Biochemist: The target is an Imm32 family immunity protein from Actinomycetes: MKVLRGTEYRELEISGSRAELQALGQALQSGEGQIDVPKDPNPEPYDSSLSRIDFRVTSGKITMSTTGETLKIQGAQEFFAVLADHIESFGAEADLDSHIHIDYFPGHDYLTEGSESLVLCFDKATQAAPDESRTA

The starting design is a 76-residue minibinder: QSYELEYRLNKLLTAKDRHRLQELAEEIYEEGGDPVYLEYEDYDSSNGDASATVKVEADEEVIDEFVKLLEEIENQ

In silico complex, binder last:
């Protein structure tokens, strides 16, 4: 699972296998935790690869931000549950070619104005091996 | 009156394109309009087919601004 960041538009990409994205969604349900992720030496078209996701329960809607090489996610538990559901459902059910965007707009149900944009997609390298649950 | 537009493009949106849509929504809100809702989904098929869907929920009065911007983005 990788986390890439573009500085110009403050855009985050999280990519991984179905299992990795489902696990991320399940971890976010608790609202407290940290996940180390491998750095990609070739982050293009993004500017950098992050190495860690930190998430903690606070108050208010979800804010996604970057400090150093860490993606920080914070907000109230009820909003973590919404974000976690979207990520878990995407990992479980989405088409492998699909990208979903979780971007702020005024009046957003669970994101704050300062939150960085997020795109979820699948890592093509993890798609090389056959998935036995799908071939059965 | 709130109106829901679902606009499909035969290409992917760039981060710049989404930023332009977001800026328009923010400008409307800052000028005293009602909130504008934006949702995005992209498909990038291994067959080379690419598409994006933008869902806009806004007052009927401002929907035309989003249509014009989406048409501009589509024709780039």
């Amino acid at each position: 699972m990788k986390v890439l960041r573009g500085t110009e538009y403050r855009e985050l990409e999280i990519s991984g296998s179905r299992a990795e994205l489902q696990a991320l969604g399940q971890a976010l349900q608790s609202g407290e935790g940290q996940i180390d992720v491998p750095k990609d030496p070739n982050p293009e078209p993004y500017d950098s690869s992050l190495s860690r996701i930190d998430f903690r329960v606070t108050s208010g809607k979800i804010t996604m931000s970057t400090t150093g090489e860490t993606l920080k996610i914070q907000g109230a538990q009820e909003f973590f549950a919404v974000l976690a559901d979207h990520i878990e459902s995407f990992g479980a059910e989405a088409d492998l070619d699909s990208h979903i965007h979780i971007d702020y707009f005024p009046g957003h149900d669970y994101l704050t104005e300062g939150s960085e944009s997020l795109v979820l997609c699948f890592d093509k390298a993890t798609q090389a091996a056959p998935d036995e649950s799908r071939t059965a | 009156q709130s109106y829901e537009l679902e606009y499909r493009l035969n290409k992917l949106l760039t981060a710049k394109d989404r930023h332009r849509l977001q800026e328009l929504a923010e400008e409307i809100y800052e000028e005293g309009g009602d909130p504008v809702y934006l949702e995005y989904e992209d498909y990038d098929s291994s067959n080379g087919d690419a598409s994006a869907t933008v869902k806009v929920e806004a007052d009927e009065e401002v929907i035309d601004e989003f249509v014009k911007l989406l048409e501009e983005i589509e024709n780039q």

How does it sit?

Structural biologist: The binder's strand 2 runs along the target's edge, pairing backbones at target D97 and H99. Its helix 1 covers target Y9 and P106, while binder R18 forms salt bridges with target E11 and D103. All structures and outcomes here are model predictions, not measurements.

Biochemist: Suppose we introduce Y43K in the binder. What happens to binding?

Structural biologist: Predicted binding stays put, so the starting design remains the current lead. On strand 2, tyrosine rests against target D95 and S98. Lysine suits this acidic patch and forms a salt bridge with D95, but binder Q22 loses contact with target F105, perhaps offsetting the gain.

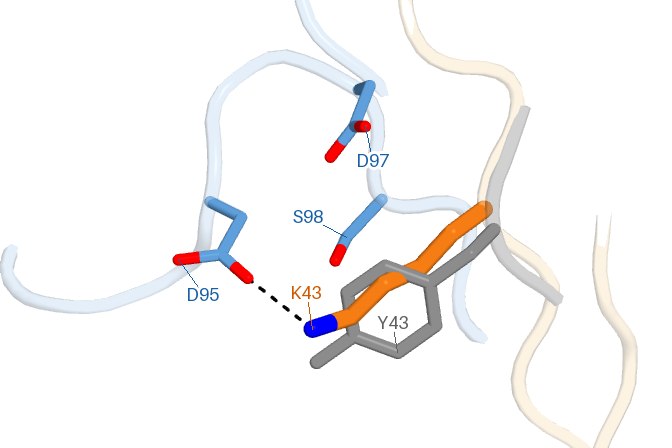
Y43K beside target D95, D97 and S98, with the old side chain gray, the new one orange and target residues blue. Each close-up shows one of several predicted models, with close polar atoms joined by dashes; the text goes by what most predictions agree on, which may be fewer bonds.

Biochemist: What would you expect from H19G?

Structural biologist: Expect weaker binding. This helix 1 histidine lies against target Y9, and the mutant has no reliable bound pose. Glycine removes the ring and may also loosen the helix.

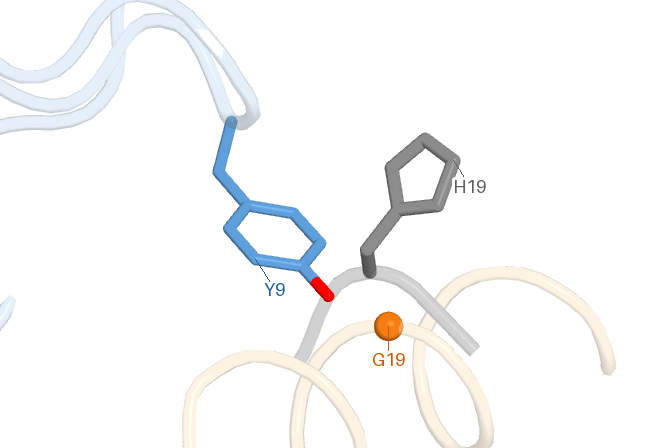
H19G with target Y9.

Biochemist: Would L13I beat the current lead?

Structural biologist: Most likely, yes, and it becomes the current lead. The loop leucine has no consistent target contact, and isoleucine only grazes target H101. That hardly explains the predicted gain; the branched side chain may settle the loop.

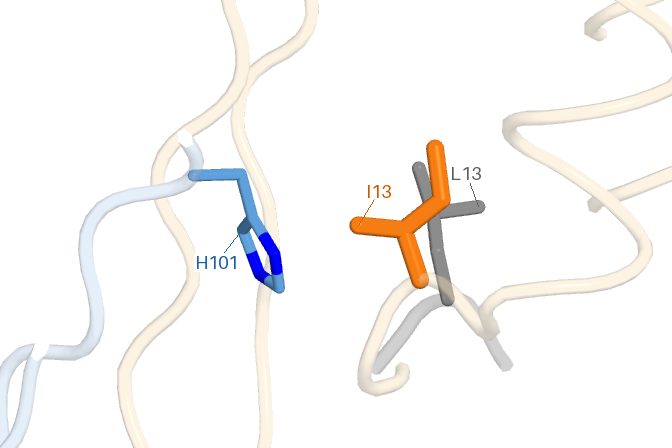
L13I with target H101.

Biochemist: What happens with Q22T+Y43K?

Structural biologist: Predicted binding increases greatly, and both replacements carry forward. On helix 1, glutamine hydrogen-bonds to the backbone of target Y104, whereas the shorter threonine just brushes Y104 and F105. K43 again forms a salt bridge with target D95 and also lies against D97 and S98. Y43K alone was neutral before L13I, but Q22T has no separate comparison, so I can't divide the credit.

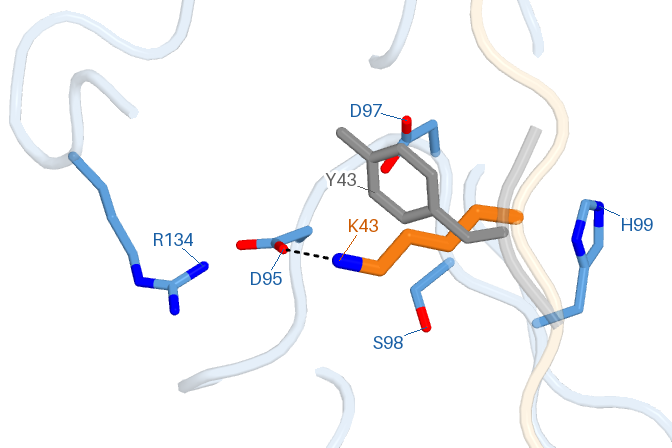
Y43K with target D95, D97, S98, H99 and R134.

Biochemist: What would you expect from K16L+Y40F?

Structural biologist: Expect weaker binding, so the current lead stays. On helix 1, leucine keeps little of lysine's contact with target Y9. On strand 2, phenylalanine preserves tyrosine's backbone bond to target H101 and its packing on H101 and D103. Binder D42 also loses a hydrogen bond to target H99. Either replacement could be responsible.

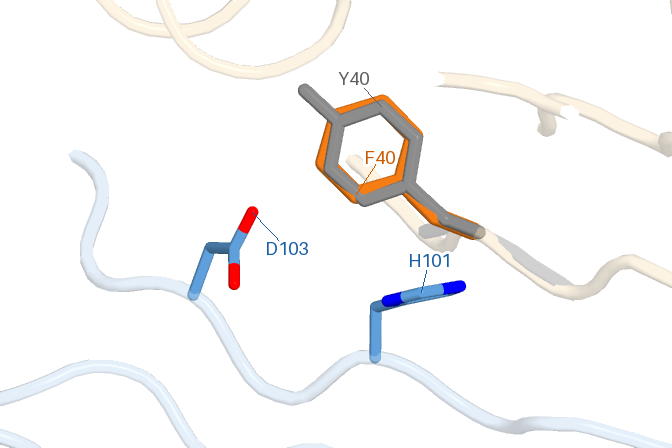
Y40F with target H101 and D103.

Biochemist: Would R18P+D42Y outdo the current lead?

Structural biologist: Probably not; it is predicted to fall far short, with no dependable pose. R18 on helix 1 supplies the salt bridges to target E11 and D103, while D42 on strand 2 hydrogen-bonds to target H99 and H101. Proline removes the charge and tends to break helices, and tyrosine may crowd the histidines. This pair can't separate those effects.

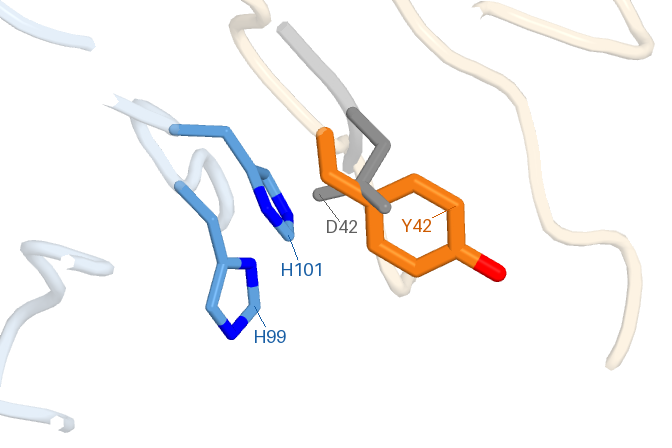
D42Y with target H99 and H101.

Biochemist: Say we introduce A15S+V36F. How does binding respond?

Structural biologist: It decreases in the prediction. On helix 1, serine keeps alanine's contact with target Y9 and adds a hydrogen bond to target E11. Loop residue 36 only skims target F105 and P106 either way. However, binder E41 loses contact with target I100, and binder D42 loses some contacts with the histidines, suggesting that one or both replacements disturb the strand.

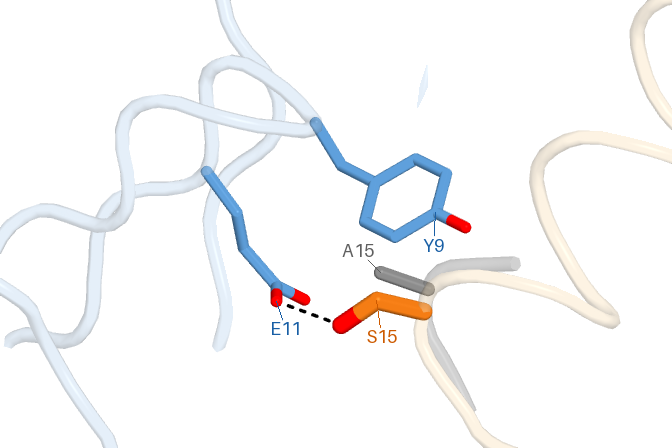
A15S with target Y9 and E11.

Biochemist: What do you expect from D44K?

Structural biologist: Expect roughly unchanged binding, so we keep D44. This strand 2 residue bonds to target D97 through its backbone, which lysine does equally well. The positive charge finds no salt bridge. Binder D42 loses a hydrogen bond to target H99 here too, so that loss alone need not be costly.

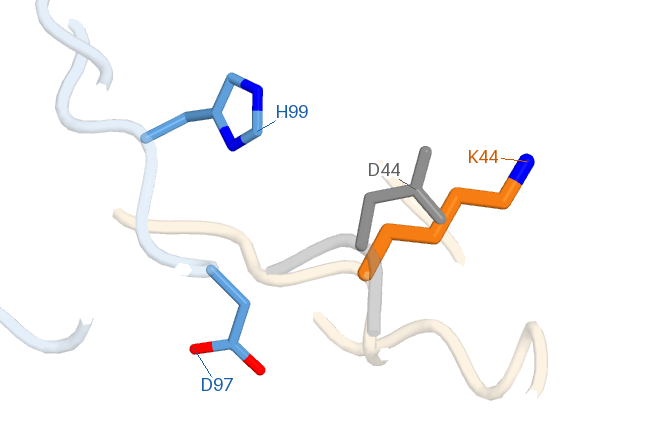
D44K with target D97 and H99.

Biochemist: Would an L12D mutant beat the current lead?

Structural biologist: Probably not; its predicted binding is far weaker. Neither side chain at this loop position makes lasting target contact. The same D42 hydrogen bond disappears, but that can't readily explain such a drop. Leucine may support the binder's own fold in a way charged aspartate cannot.

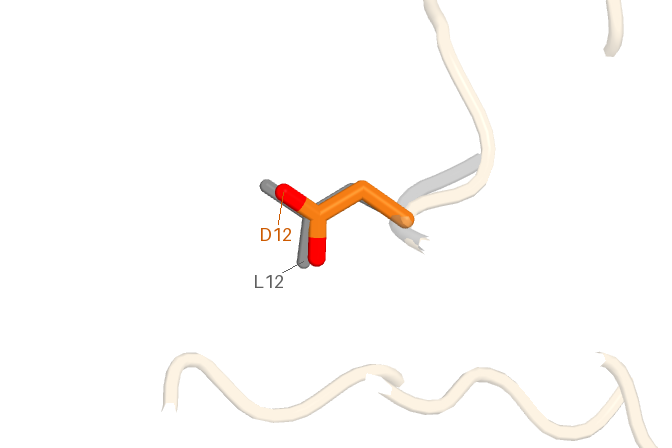
L12D, with no target residue close enough to be drawn.

Biochemist: What happens to binding with A15L?

Structural biologist: Modelled binding decreases. Leucine still touches target Y9, but its helix neighbors K16 and H19 no longer do. Binder R18 gains packing on target D103 as binder Y40 loses it, and binder T22 settles against target F105. I infer that the extra bulk shifts the helix.

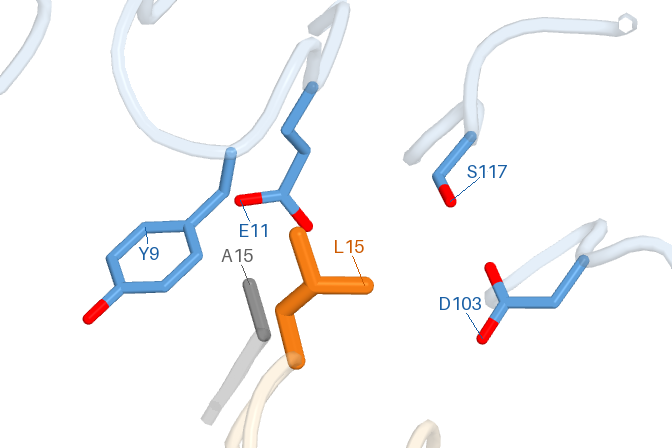
A15L with target Y9, E11, D103 and S117.

Biochemist: What would you expect if we applied L38R?

Structural biologist: Expect much weaker binding. This strand 2 leucine sits against target F105, and with arginine no convincing pose emerges. A long, charged side chain is presumably a poor match for that hydrophobic contact.

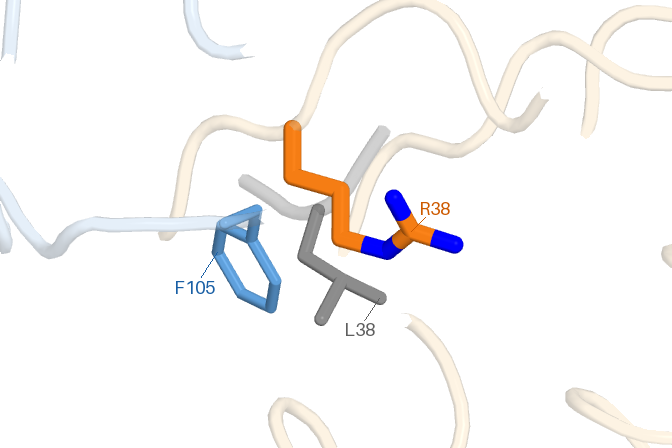
L38R with target F105.

Biochemist: Is D42P predicted to beat the current lead?

Structural biologist: No; it is expected to trail badly, and its placement is uncertain. D42 pairs with the backbone of target H99. Proline lacks both the amide hydrogen used in strand pairing and a polar side chain for the histidines, which plausibly undoes this attachment.

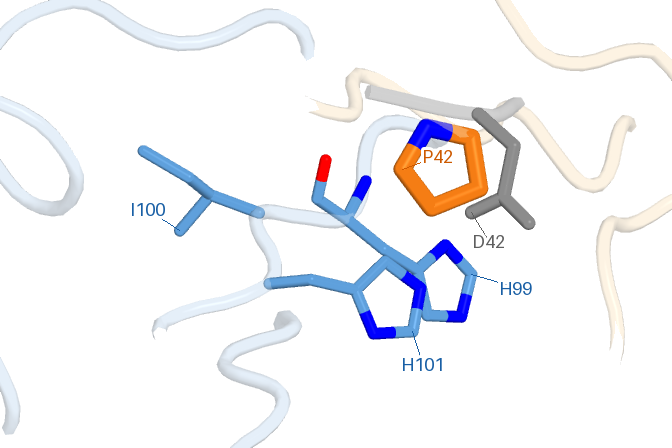
D42P with target H99, I100 and H101.

Biochemist: Suppose we introduce H19W+Y40R. What happens?

Structural biologist: Predicted binding falls sharply, leaving no trustworthy pose. H19 normally meets target Y9, and Y40 lies over target H101 and D103. Tryptophan may be too large, or arginine may replace the ring poorly and repel binder R18. I can't tell which matters.

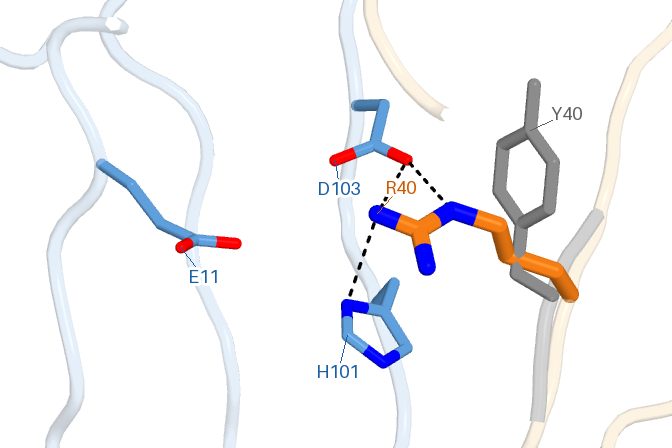
Y40R with target E11, H101 and D103.

Biochemist: And your expectation for D42T?

Structural biologist: I expect much weaker binding. Threonine retains the backbone pairing with target H99 and a hydrogen bond to target H101, but loses the other H99 bond and the packing on H101. Those losses look modest for such a drop, so aspartate's charge or shape may matter beside the histidines.

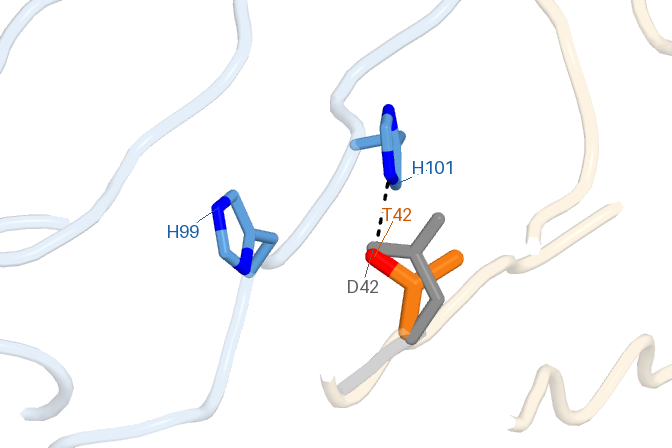
D42T with target H99 and H101.

Biochemist: Would A25V+E41Y beat the current lead?

Structural biologist: Probably not; it falls short in the prediction. On helix 1, alanine scarcely reaches target P106, while valine packs against F105 and P106. On strand 2, tyrosine keeps glutamate's contact with target I100 but loses its hydrogen bond to target S98. Binder Y40 gains a hydrogen bond to target D103 yet loses its backbone bond to H101. Poorer strand pairing may outweigh the added packing, though either replacement could cause it.

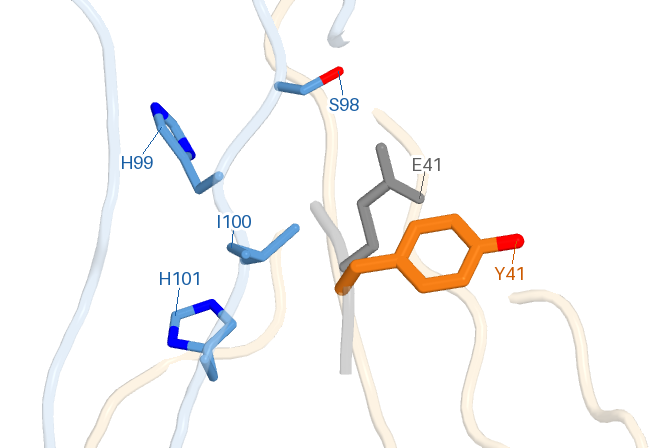
E41Y with target S98, H99, I100 and H101.

Biochemist: What happens to binding with V36T+L38K?

Structural biologist: It drops steeply in the prediction, with no well-defined pose. Loop residue V36 lightly touches target F105 and P106, and L38 packs against F105. Both replacements make this hydrophobic patch more polar. That echoes L38R, although threonine may contribute too.

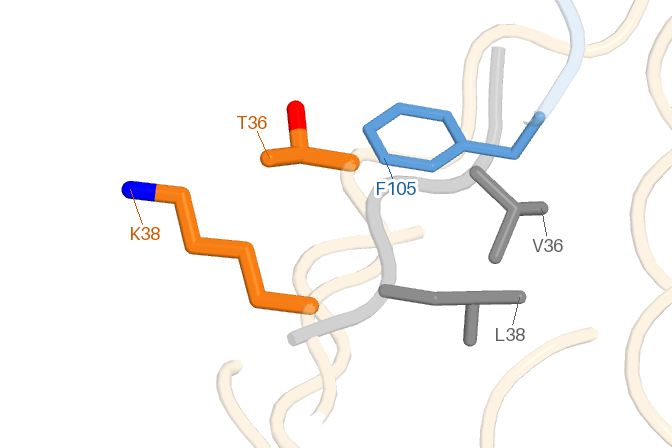
V36T+L38K laid onto the earlier design's pose, with target F105.

Biochemist: What would you expect from D42Y alone?

Structural biologist: Expect far weaker binding, again without a credible pose. Like proline and threonine, tyrosine lacks aspartate's compact carboxylate, which seems to suit target H99 and H101. This replacement could account for the R18P+D42Y result by itself, leaving the cost of R18P unknown.

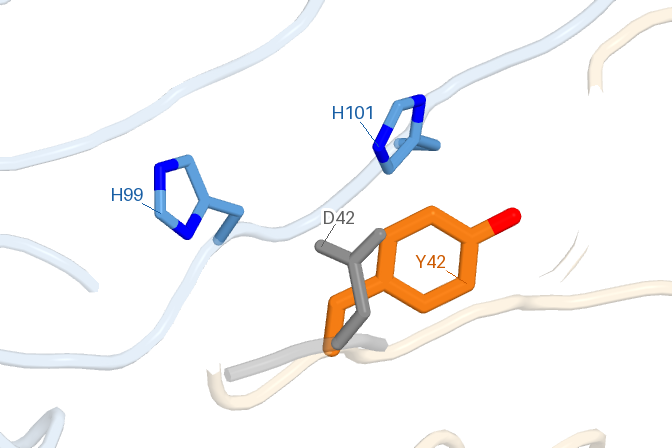
D42Y with target H99 and H101.

Biochemist: Would E26R beat the current lead?

Structural biologist: Most likely, yes, and it carries forward. On helix 1, glutamate rests on target P106 but puts a negative charge near target E113. Arginine keeps the packing and turns that repulsion into a salt bridge. This probably explains the predicted gain, which comes even though binder D42 loses its packing on target H101.

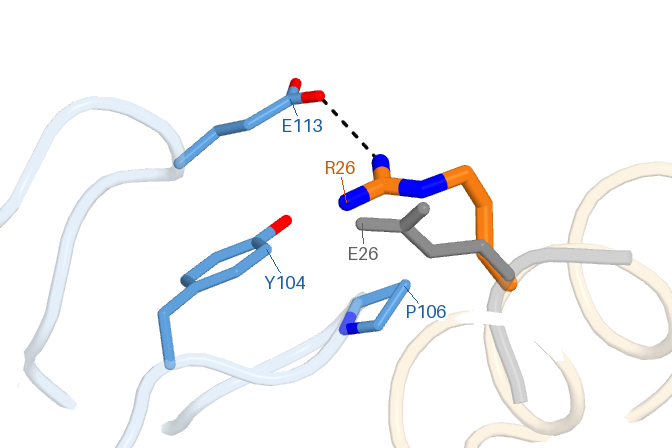
E26R with target Y104, P106 and E113.

Biochemist: Which design is best overall?

Structural biologist: L13I+Q22T+E26R+Y43K. It has a confidently modelled interface and is predicted to bind far better than the start. Its sequence is: QSYELEYRLNKLITAKDRHRLTELAREIYEEGGDPVYLEYEDKDSSNGDASATVKVEADEEVIDEFVKLLEEIENQ

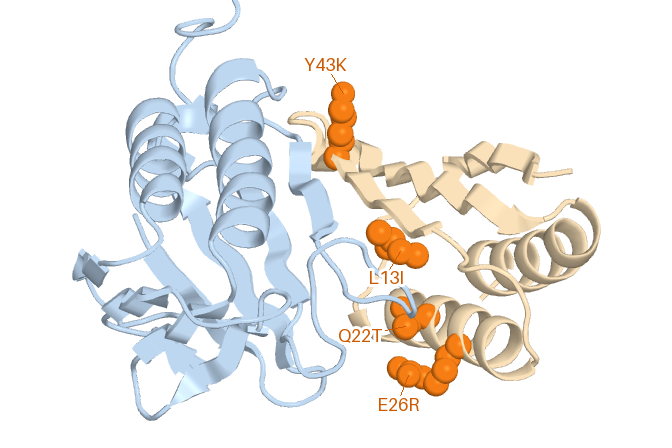
The whole final complex, with the target pale blue, the binder pale orange and side chains that differ from the start as orange spheres.

Biochemist: So what does this target want from a binder?

Structural biologist: The predictions favor a strand whose backbone at binder positions 40, 42 and 44 pairs with target H101, H99 and D97. Position 42 prefers aspartate to proline, threonine or tyrosine, whereas 44 tolerates a charge reversal. The best design also keeps Y40 over target H101 and E41 beside target S98.

Around that strand, they favor hydrophobic L38 against target F105, and small A15 with K16 and H19 around target Y9. Positive charges fit where they reach an acid: binder R18 at target E11 and D103, R26 at E113, and K43 at D95, although K43's predicted benefit appears only alongside T22 and I13.

In the binder's loop, they favor L12 and I13 despite little target contact. They argue against a positive charge at 38, aspartate at 12, bulk at 15, glycine at 19, and extra contacts gained at the expense of strand pairing.